Mutating an antibody Fv against a DUF3617 family protein

The target is a DUF3617 family protein from Methylobacterium aquaticum: MIAALALMTTPVLAADPGFVGTWASSSKACKANPNVTGNAAFVIDRAAMYGNEWQCEIKNTVLTGEGGWRVGLACASEGDEYKRRVVWRLVGEKLHQVEGGKIATFTRCAMGDYRGHPKG

The starting Fv, with VH and VL each numbered sequentially: VH: EVQLVESGGGLVQPGGSLRLSCAASGFTVSNDFMTWVRQAPGKGLEWIGYIDPDDGNTYYASWAKSRSTISRDTSKNTVYLQMGSLRAEDMAVYYCARDYLGLPGVLSAWGQGTTVTVSS VL: AIRMTQSPSSFSASTGDRVTITCQASESIGIGLSWYQQKPGKAPKLLIYYASILRSGVPSRFSGSGSGTDFTLTISSLQPEDFATYYCAQFYYESSNQMVFGGGTKVEIK

Predicted complex (target, then binder):
């Protein structure tokens, strides 16, 4: 006998921000072996941006005009710790990263393209 | 509606000082880069400096650094420019500008300006 | 300090003309360049940021191009409301934390 009484409000999980995904500088870099080259795929999730042997914690995110995000990052690489601030914006299918007045453009990779160390 | 209103201009003597206000509405000044720019009569635009929203640090053009102070009062949603040791070349329209695109120098909203006249 | 050379300083044009304005930086600034329009007695208005991205609400006859040191603003078919002075500006966070405007280009009715 099925007796279901569901009067609970179910929280609606927010969709991931548009910067979440696996990214690289080019389609070739999406497929690159990170043990051979530093120009390989990396991952951005809700809490971190990371690749092979480096990672950054997302400390804060501020929405900007024109649909962007100003993001504070606390990073570690090869035993060094440092801070970054980037602006991410989707322009078509690409992720633009502005840092220090320079822009990097990333293409979206397939989820399995990342072959670096797992997030630690 | 976003609005920026500069005030505090007027006539000053050489060697004197000015204190300009930029009252903002429609956004919170402590969330955005706020910039001061001036324009002498018949001349081009000249950057003065800005305040960083994340840490409150201020940065200035080299010519302005020794005699200028940018500050903000979040309770009044107002940004200030103080400048001393005024000279004839400081006669200008002074603008405040907001950058909500995540980096300074992309000045997306401007006030009407306030005029400073320096006379002998 | 980075210098911005904007050219020409002025020129005359007719409605319907294609207009090209250039800015040159003394060293590479990537795409860290914006374009502004200013009419007499008014504050400047942002047209283009990051060298080529059109601000929402700006007519599509405006376009920007370039990277590194050489940048161009193009108006594909000049309209009566486009007679104004145009400024480029360089600013990015880590380069001495300086904003530098070009000298301006006055577009006058022929």
């Amino acid at each position: 006998m099925i007796a279901a009484l569901a009067l609970m409000t179910t929280p609606v999980l927010a969709a991931d921000p548009g910067f979440v995904g696996t990214w690289a500088s080019s389609s070739k870099a999406c497929k690159a072996n990170p043990n051979v080259t530093g120009n390989a795929a990396f991952v951005i999730d809700r809490a971190a941006m990371y690749g092979n042997e480096w990672q950054c914690e997302i400390k804060n995110t501020v929405l900007t005009g024109e649909g962007g995000w100003r993001v504070g990052l606390a990073c570690a690489s090869e035993g060094d710790e440092y801070k970054r601030r980037v602006v991410w914006r989707l322009v078509g299918e690409k992720l633009h990263q502005v840092e220090g007045g320079k822009i990097a453009t990333f293409t979206r990779c397939a989820m399995g393209d990342y072959r670096g160390h797992p997030k630690g | 509606e976003v609005q920026l209103v500069e005030s505090g201009g007027g006539l000053v003597q050489p060697g004197g000082s000015l204190r300009l206000s930029c009252a903002a509405s429609g956004f919170t000044v402590s969330n955005d880069f706020m910039t001061w720019v001036r324009q002498a009569p018949g001349k081009g635009l000249e950057w003065i400096g800005y305040i960083d929203p994340d840490d409150g640090n201020t940065y200035y053009a080299s010519w302005a650094k020794s005699r200028s102070t940018i500050s903000r009062d979040t309770s009044k949603n107002t940004v200030y420019l103080q400048m001393g040791s005024l000279r004839a070349e400081d006669m200008a329209v002074y603008y405040c500008a907001r950058d909500y695109l995540g980096l300074p120098g992309v000045l997306s909203a401007w006030g009407q300006g306030t005029t400073v006249t320096v006379s002998s | 300090a980075i210098r911005m050379t904007q050219s020409p300083s002025s020129f005359s044009a007719s409605t319907g003309d294609r207009v090209t304005i250039t800015c040159q930086a003394s060293e590479s600034i990537g795409i860290g360049l914006s374009w502004y329009q200013q009419k007499p007695g008014k504050a400047p208005k942002l047209l283009i940021y990051y060298a080529s991205i059109l601000r929402s609400g700006v007519p599509s006859r405006f376009s920007g191009s370039g990277s590194g040191t050489d940048f161009t603003l193009t108006i594909s078919s000049l309209q009566p409301e486009d007679f104004a002075t145009y400024y480029c500006a360089q600013f990015y966070y880590e380069s001495s934390n300086q904003m530098v405007f070009g000298g301006g280009t006055k577009v006058e009715i022929k």

All structures and changes in binding described here come from computational prediction rather than laboratory measurement.

1. The first mutant changes Y to D at position 100 and L to E at position 103, both in CDR-H3 of VH. Y100 rests on target G65, sharing a backbone hydrogen bond, while L103 contacts target V87 and V98. The pair is predicted to be helpful and becomes the parent. D100 keeps the backbone bond and adds another to the G65 main chain. E103 lies along target V98, E99 and G100, hydrogen bonding to the backbone of G100 and G101. Exposed glycine backbone probably suits polar partners, though either mutation could supply the gain.

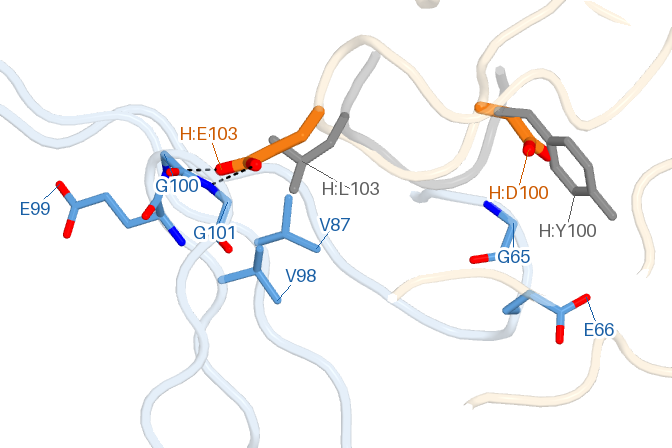
VH Y100D and L103E near target G65 and V98 to G101, with old side chains gray, new ones orange and target residues blue. Dashes in these pictures mark polar contacts in a single prediction; the text goes by what most predictions agree on, which may be fewer bonds.

2. In CDR-L2 of VL, Y becomes W at position 50 and I becomes Y at position 53. Y50 touches target V98 and I103, whereas I53 has no steady partner. This mutant ranks higher and is carried forward. W50 covers target V87 and V98, Y53 meets I103 and hydrogen bonds to H96, and VL Y49 gains a hydrogen bond to target R89. Larger aromatics plausibly cover this partly hydrophobic strand surface more fully.

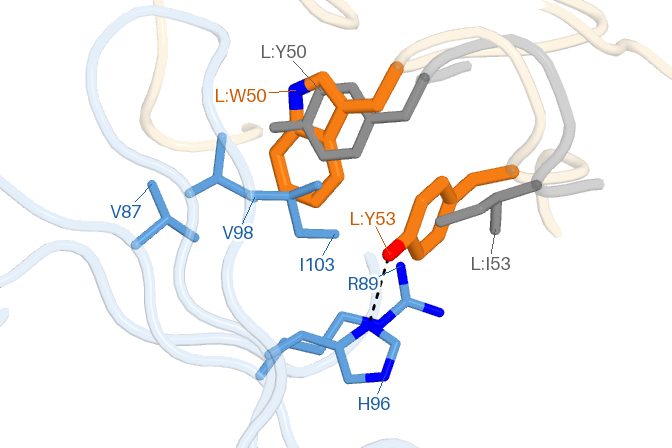
VL Y50W and I53Y beside target V87, H96, V98 and I103.

3. Next come G to Q at VH position 102, L to N at VL position 54 and Y to Q at VL position 93. G102 skims target T64, R70, R85 and V87, L54 grazes target E66, and Y93 lies against target G100 and G101. The calculation strongly disfavors the combination and finds no reliable binding arrangement. Glutamine may not fit where glycine approaches the target so closely, but the cause is unresolved.

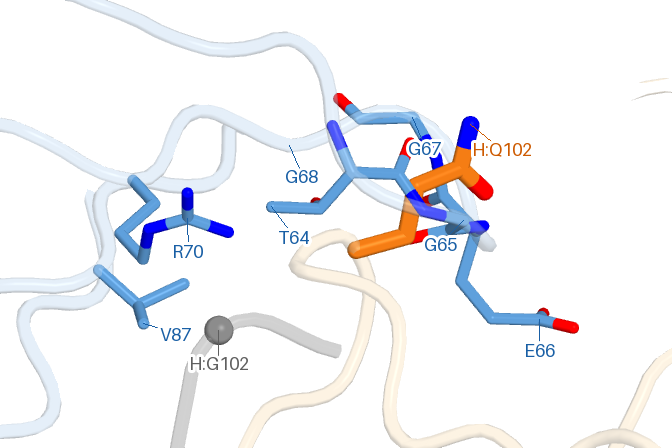
VH G102Q overlaid on the parent's pose, near target T64 to G68, R70 and V87.

4. This mutant takes D to S at VH position 100, L to S at VL position 54 and Y to F at VL position 93. The original residues meet target G65, E66 (faintly) and the G100–G101 loop, respectively. The changes are predicted to be harmless but bring no gain, so the parent stays. S100 keeps only the backbone-to-backbone bond, S54 remains peripheral, and F93 preserves the loop contacts. Both the extra bond from D100 and the hydroxyl of Y93 appear dispensable.

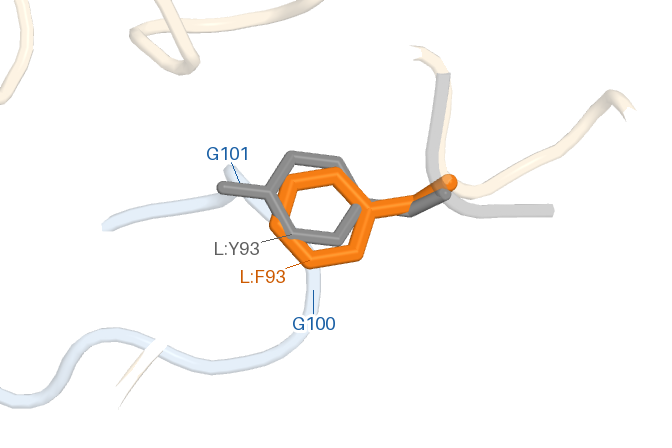
VL Y93F beside target G100 and G101.

5. E changes to D at VH position 103, with I to S at position 31 and W to Y at position 50 of VL. E103 and I31 both hydrogen bond to the target backbone at G101, and W50 covers target V87 and V98. The mutant ranks far lower. D103 and S31 make only faint contact, and Y50 trades V87 for I103. Aspartate probably falls short of the loop despite its matching charge, although the other two smaller side chains may share the blame.

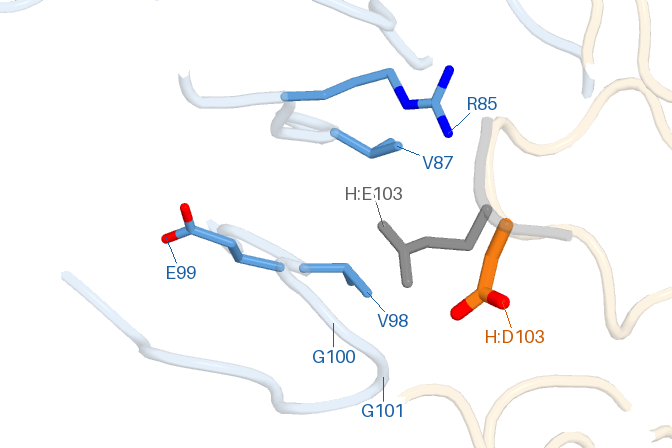
VH E103D near target V87 and V98 to G101.

6. The mutations are D to Y at VH position 52, in CDR-H2, and S to M at VL position 56. D52 forms a salt bridge with target R85, and S56 hydrogen bonds to target E66. Together they are predicted to be very damaging. Y52 only brushes R85, and M56 retains just the backbone bond. Each removes a polar partner from a charged target residue, which likely explains the drop.

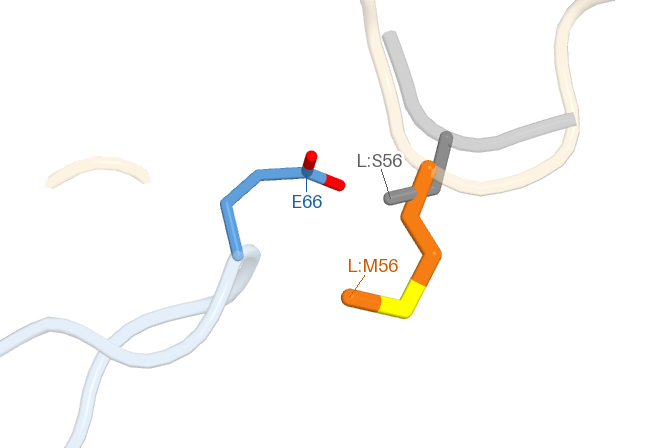
VL S56M beside target E66.

7. Here D becomes Q at VH position 100, and Y becomes K at VL framework position 49. D100 bonds to the backbone of target G65, while Y49 touches target E66 and hydrogen bonds to R89. The result ranks much lower, with no dependable pose. Lysine may be repelled by R89, though the longer glutamine could also interfere.

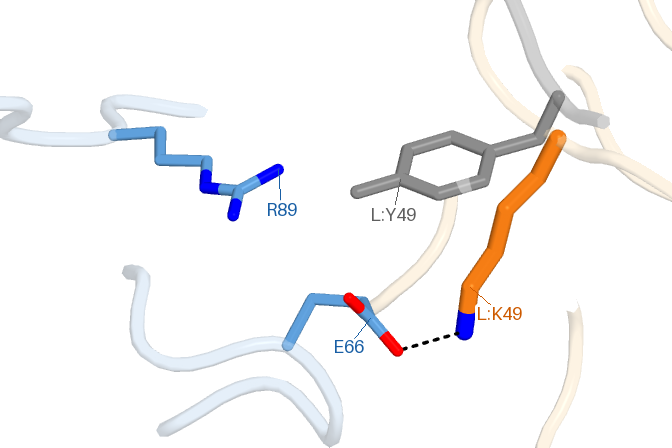
VL Y49K with target E66 and R89.

8. Within VH, P changes to D at position 53 and E to R at position 103. P53 leans on target R70, and E103 bonds to the target's G100–G101 backbone. These mutations are predicted to be severely harmful, leaving the complex without a trustworthy structure. Arginine cannot accept hydrogen bonds as glutamate does, and losing proline may loosen CDR-H2; either could be responsible.

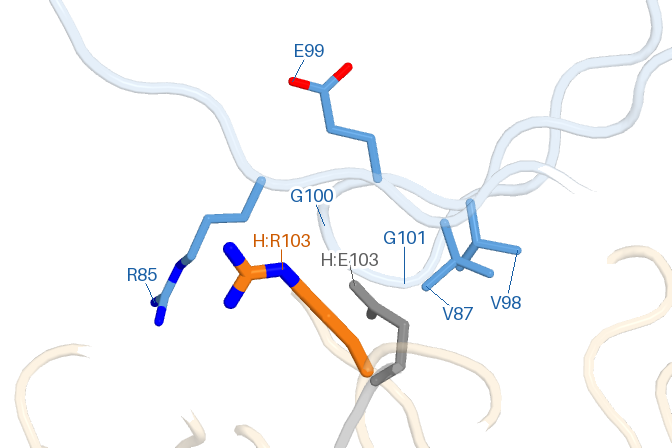
VH E103R near target R85 and V98 to G101.

9. D to Y at VH position 54 accompanies Y to G at VL position 93. D54 forms salt bridges with target R70 and R85, and Y93 covers target G100 and G101. The calculation heavily disfavors this mutant. Y54 still touches both arginines and hydrogen bonds to R70, while G93 scarcely reaches G100. A neutral ring seems a poor substitute for the charge, but losing the VL side chain may matter too.

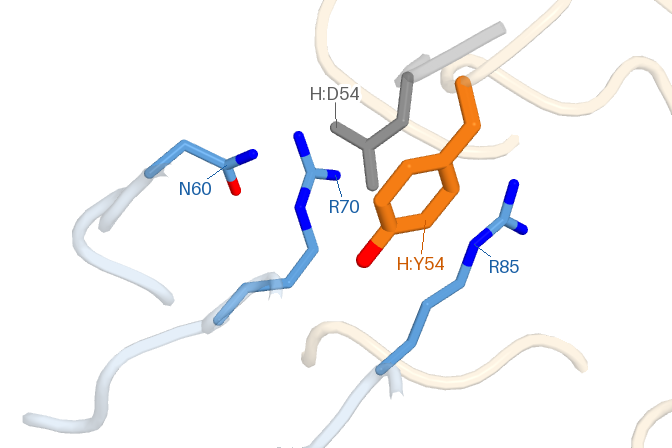
VH D54Y with target N60, R70 and R85.

10. This mutant combines N to R at VH position 31 with G to S at position 30 and Y to W at position 53 of VL. N31 makes a backbone hydrogen bond to target R70, G30 grazes target G101, and Y53 contacts target H96 and I103. The set is predicted to be advantageous and becomes the new parent. R31 keeps the backbone bond, and S30 bonds to the G101 backbone and touches target K102. W53 gives up the hydrogen bond to H96 but extends over target R89 and V91. The added VL contacts plausibly outweigh that loss and a lost salt bridge between VL R55 and target E66.

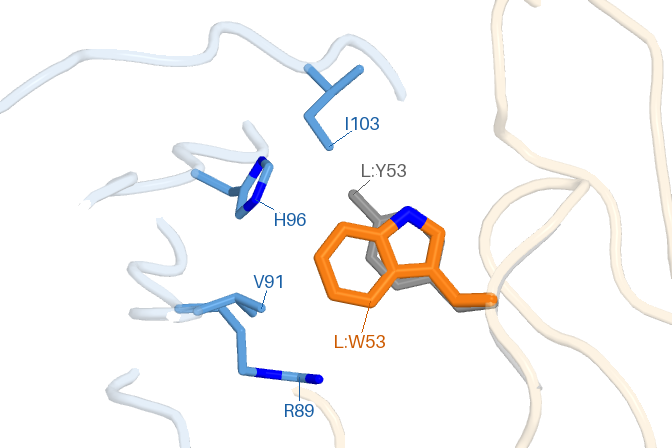
VL Y53W beside target R89, V91, H96 and I103.

11. In VL, R becomes Y at position 55 and Y becomes M at position 93. R55 now only skims target E66, while Y93 rests against target G100 and G101. The mutant ranks level with the parent, which is retained. Y55 settles against E66, and M93 has only slight contact with G100. Either both positions are permissive or a gain offsets a loss.

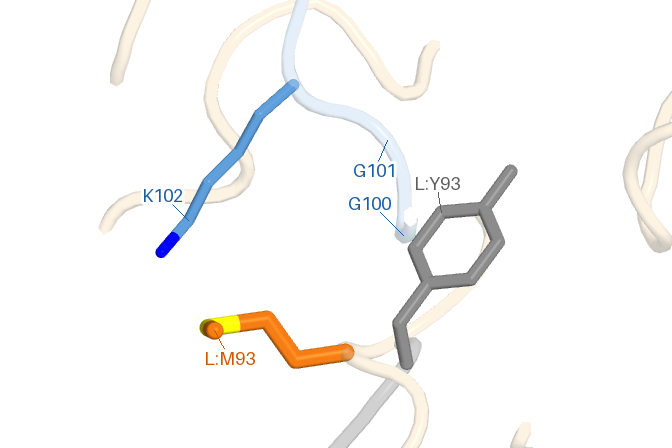
VL Y93M near target G100, G101 and K102.

12. D changes to Q at VH position 52, and G to T at VL position 32. D52 pairs with target R85, and G32 lightly touches target G101. The calculation disfavors the changes. T32 makes fuller contact with G101, but Q52 has no steady partner, and VH F33 and D54 also lose hold of R85. As in mutant 6, removing this aspartate appears to unsettle the contacts around the arginine.

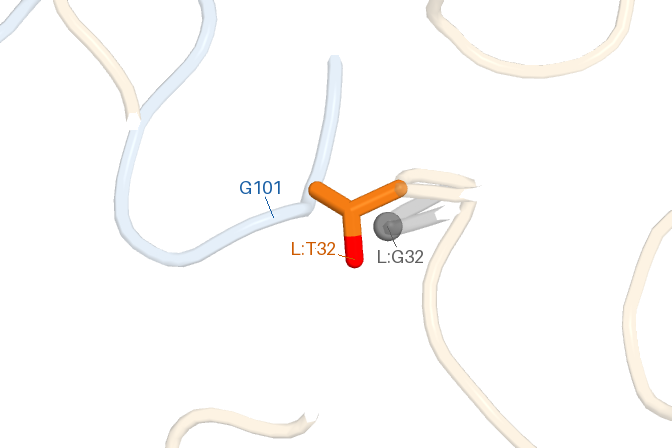
VL G32T beside target G101.

13. Two VL rings are exchanged, W to H at position 50 and Y to F at position 93. W50 spans target V87, R89 and V98, and Y93 meets the target's G100–G101 loop. This mutant ranks lower. F93 keeps its contacts, but H50 touches only target V98 and I103, and VL W53 loses target V91. Since F93 was tolerated in mutant 4, the smaller, more polar histidine is the likelier cause.

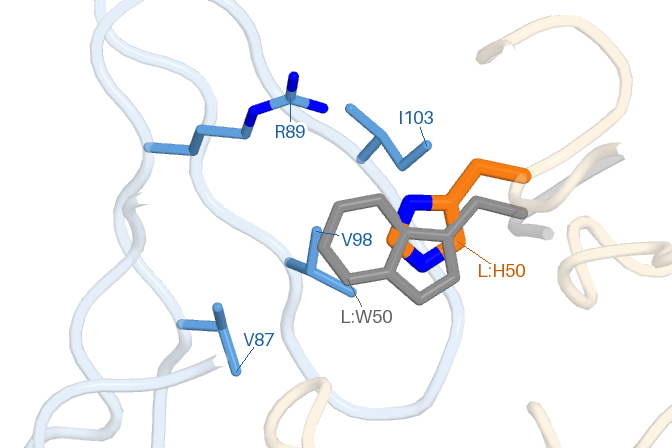
VL W50H with target V87, R89, V98 and I103.

14. D to S at VH position 54 joins I to F at position 31 and Y to W at position 93 of VL. D54 bridges target R70 and R85, I31 nestles among target V98, G101, K102 and I103, and Y93 lines the adjoining loop. The combination is predicted to be harmful. S54 offers only a hydrogen bond to R85, F31 keeps its backbone bond but otherwise contacts only I103, and W93 preserves its contacts. Lost charge and a poorer fit at position 31 are both plausible causes.

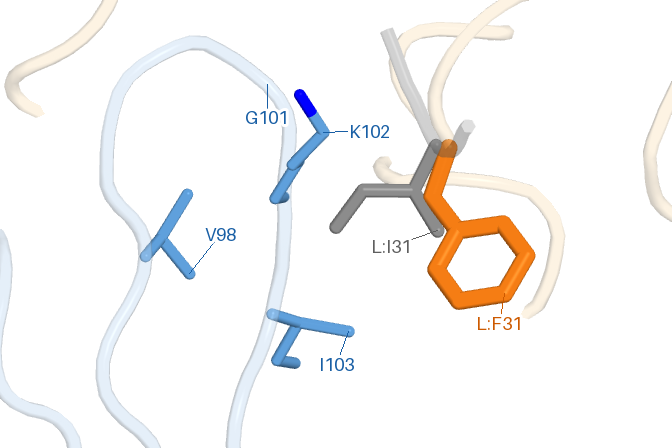
VL I31F near target V98 and G101 to I103.

15. In VL, S becomes E at position 30 and Y becomes G at position 49. S30 bonds to the backbone of target G101 and touches K102, while Y49 lies against target E66 and R89. The mutant falls far below the parent in rank. E30 keeps only the K102 contact, G49 has no steady partner, and VL W50 and W53 lose target R89 and V91, respectively. Y49 may therefore help support the neighboring aromatics.

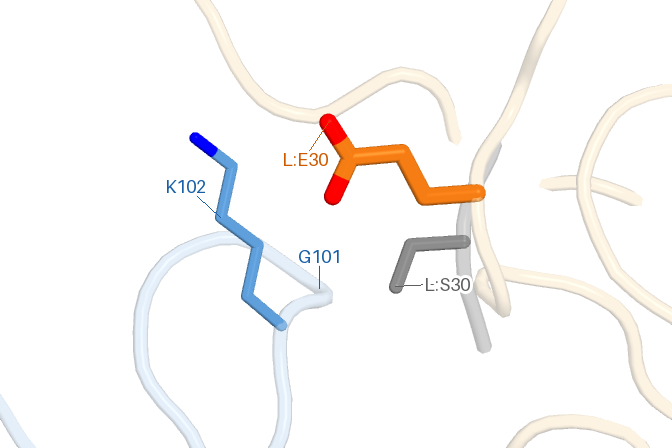
VL S30E beside target G101 and K102.

16. The next mutations are D to W at VH position 54 and Y to R at VL position 49. D54 pairs with target R70 and R85, and Y49 hydrogen bonds to target R89. They are predicted to be highly damaging, and no credible pose emerges. Removing an acid from two arginines and placing a positive charge beside another probably both work against the complex.

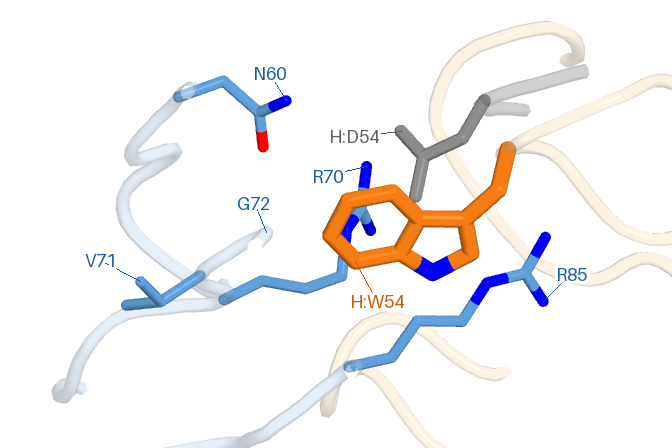
VH D54W near target N60, R70 and R85.

17. This mutant changes D to E at position 54 and E to N at position 103 of VH, plus L to F at VL position 54. D54 bridges target R70 and R85, E103 bonds to the target's G100–G101 backbone, and L54 grazes target E66. It is strongly disfavored by the calculation. E54 keeps only the salt bridge to R85, N103 loses the loop hydrogen bonds, and F54 stays peripheral. Side-chain length seems to matter alongside charge, although the effects cannot be separated.

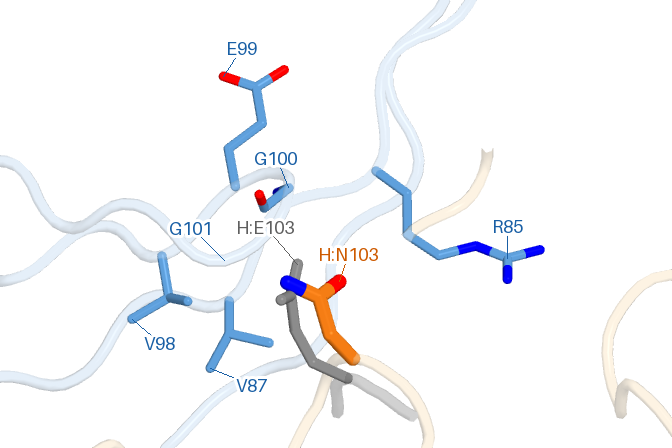
VH E103N near target V87 and V98 to G101.

Mutant 10 is the best design overall and ranks far above the start, with a confidently predicted interface. It carries R31, D100 and E103 in VH, and S30, W50 and W53 in VL.

Its sequence is: VH: EVQLVESGGGLVQPGGSLRLSCAASGFTVSRDFMTWVRQAPGKGLEWIGYIDPDDGNTYYASWAKSRSTISRDTSKNTVYLQMGSLRAEDMAVYYCARDDLGEPGVLSAWGQGTTVTVSS VL: AIRMTQSPSSFSASTGDRVTITCQASESISIGLSWYQQKPGKAPKLLIYWASWLRSGVPSRFSGSGSGTDFTLTISSLQPEDFATYYCAQFYYESSNQMVFGGGTKVEIK

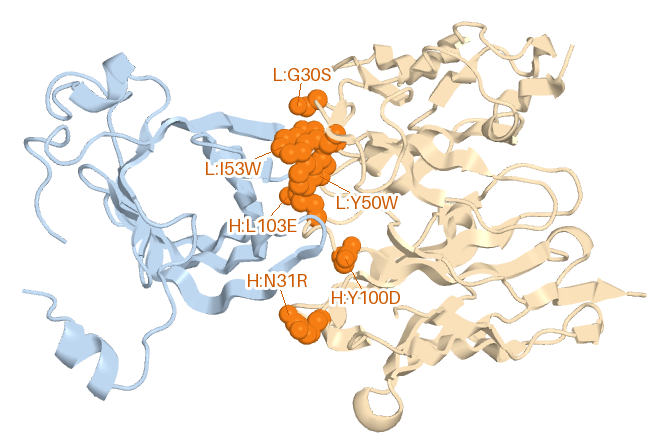
The final complex, with the target pale blue, the binder pale orange and side chains that differ from the start as orange spheres.

Because mutations always come in groups, preferences at individual positions are inferences. The predictions favor aspartates at VH positions 52 and 54 facing target R70 and R85, and glutamate at VH position 103 reaching the backbone of target G100 and G101. In VL, they favor S30 and I31 along that same loop, S56 beside target E66, and aromatic Y49, W50 and W53 over the target strands bearing V87, R89, V91, H96, V98 and I103. VH position 100 accepts aspartate or serine against target G65, and VL position 93 tolerates phenylalanine or methionine.

The calculations argue against neutralizing or lengthening the CDR-H2 aspartates, shortening VH E103 or reversing its charge, shrinking VL Y49 or W50, and placing a positive side chain at VL position 49, next to target R89.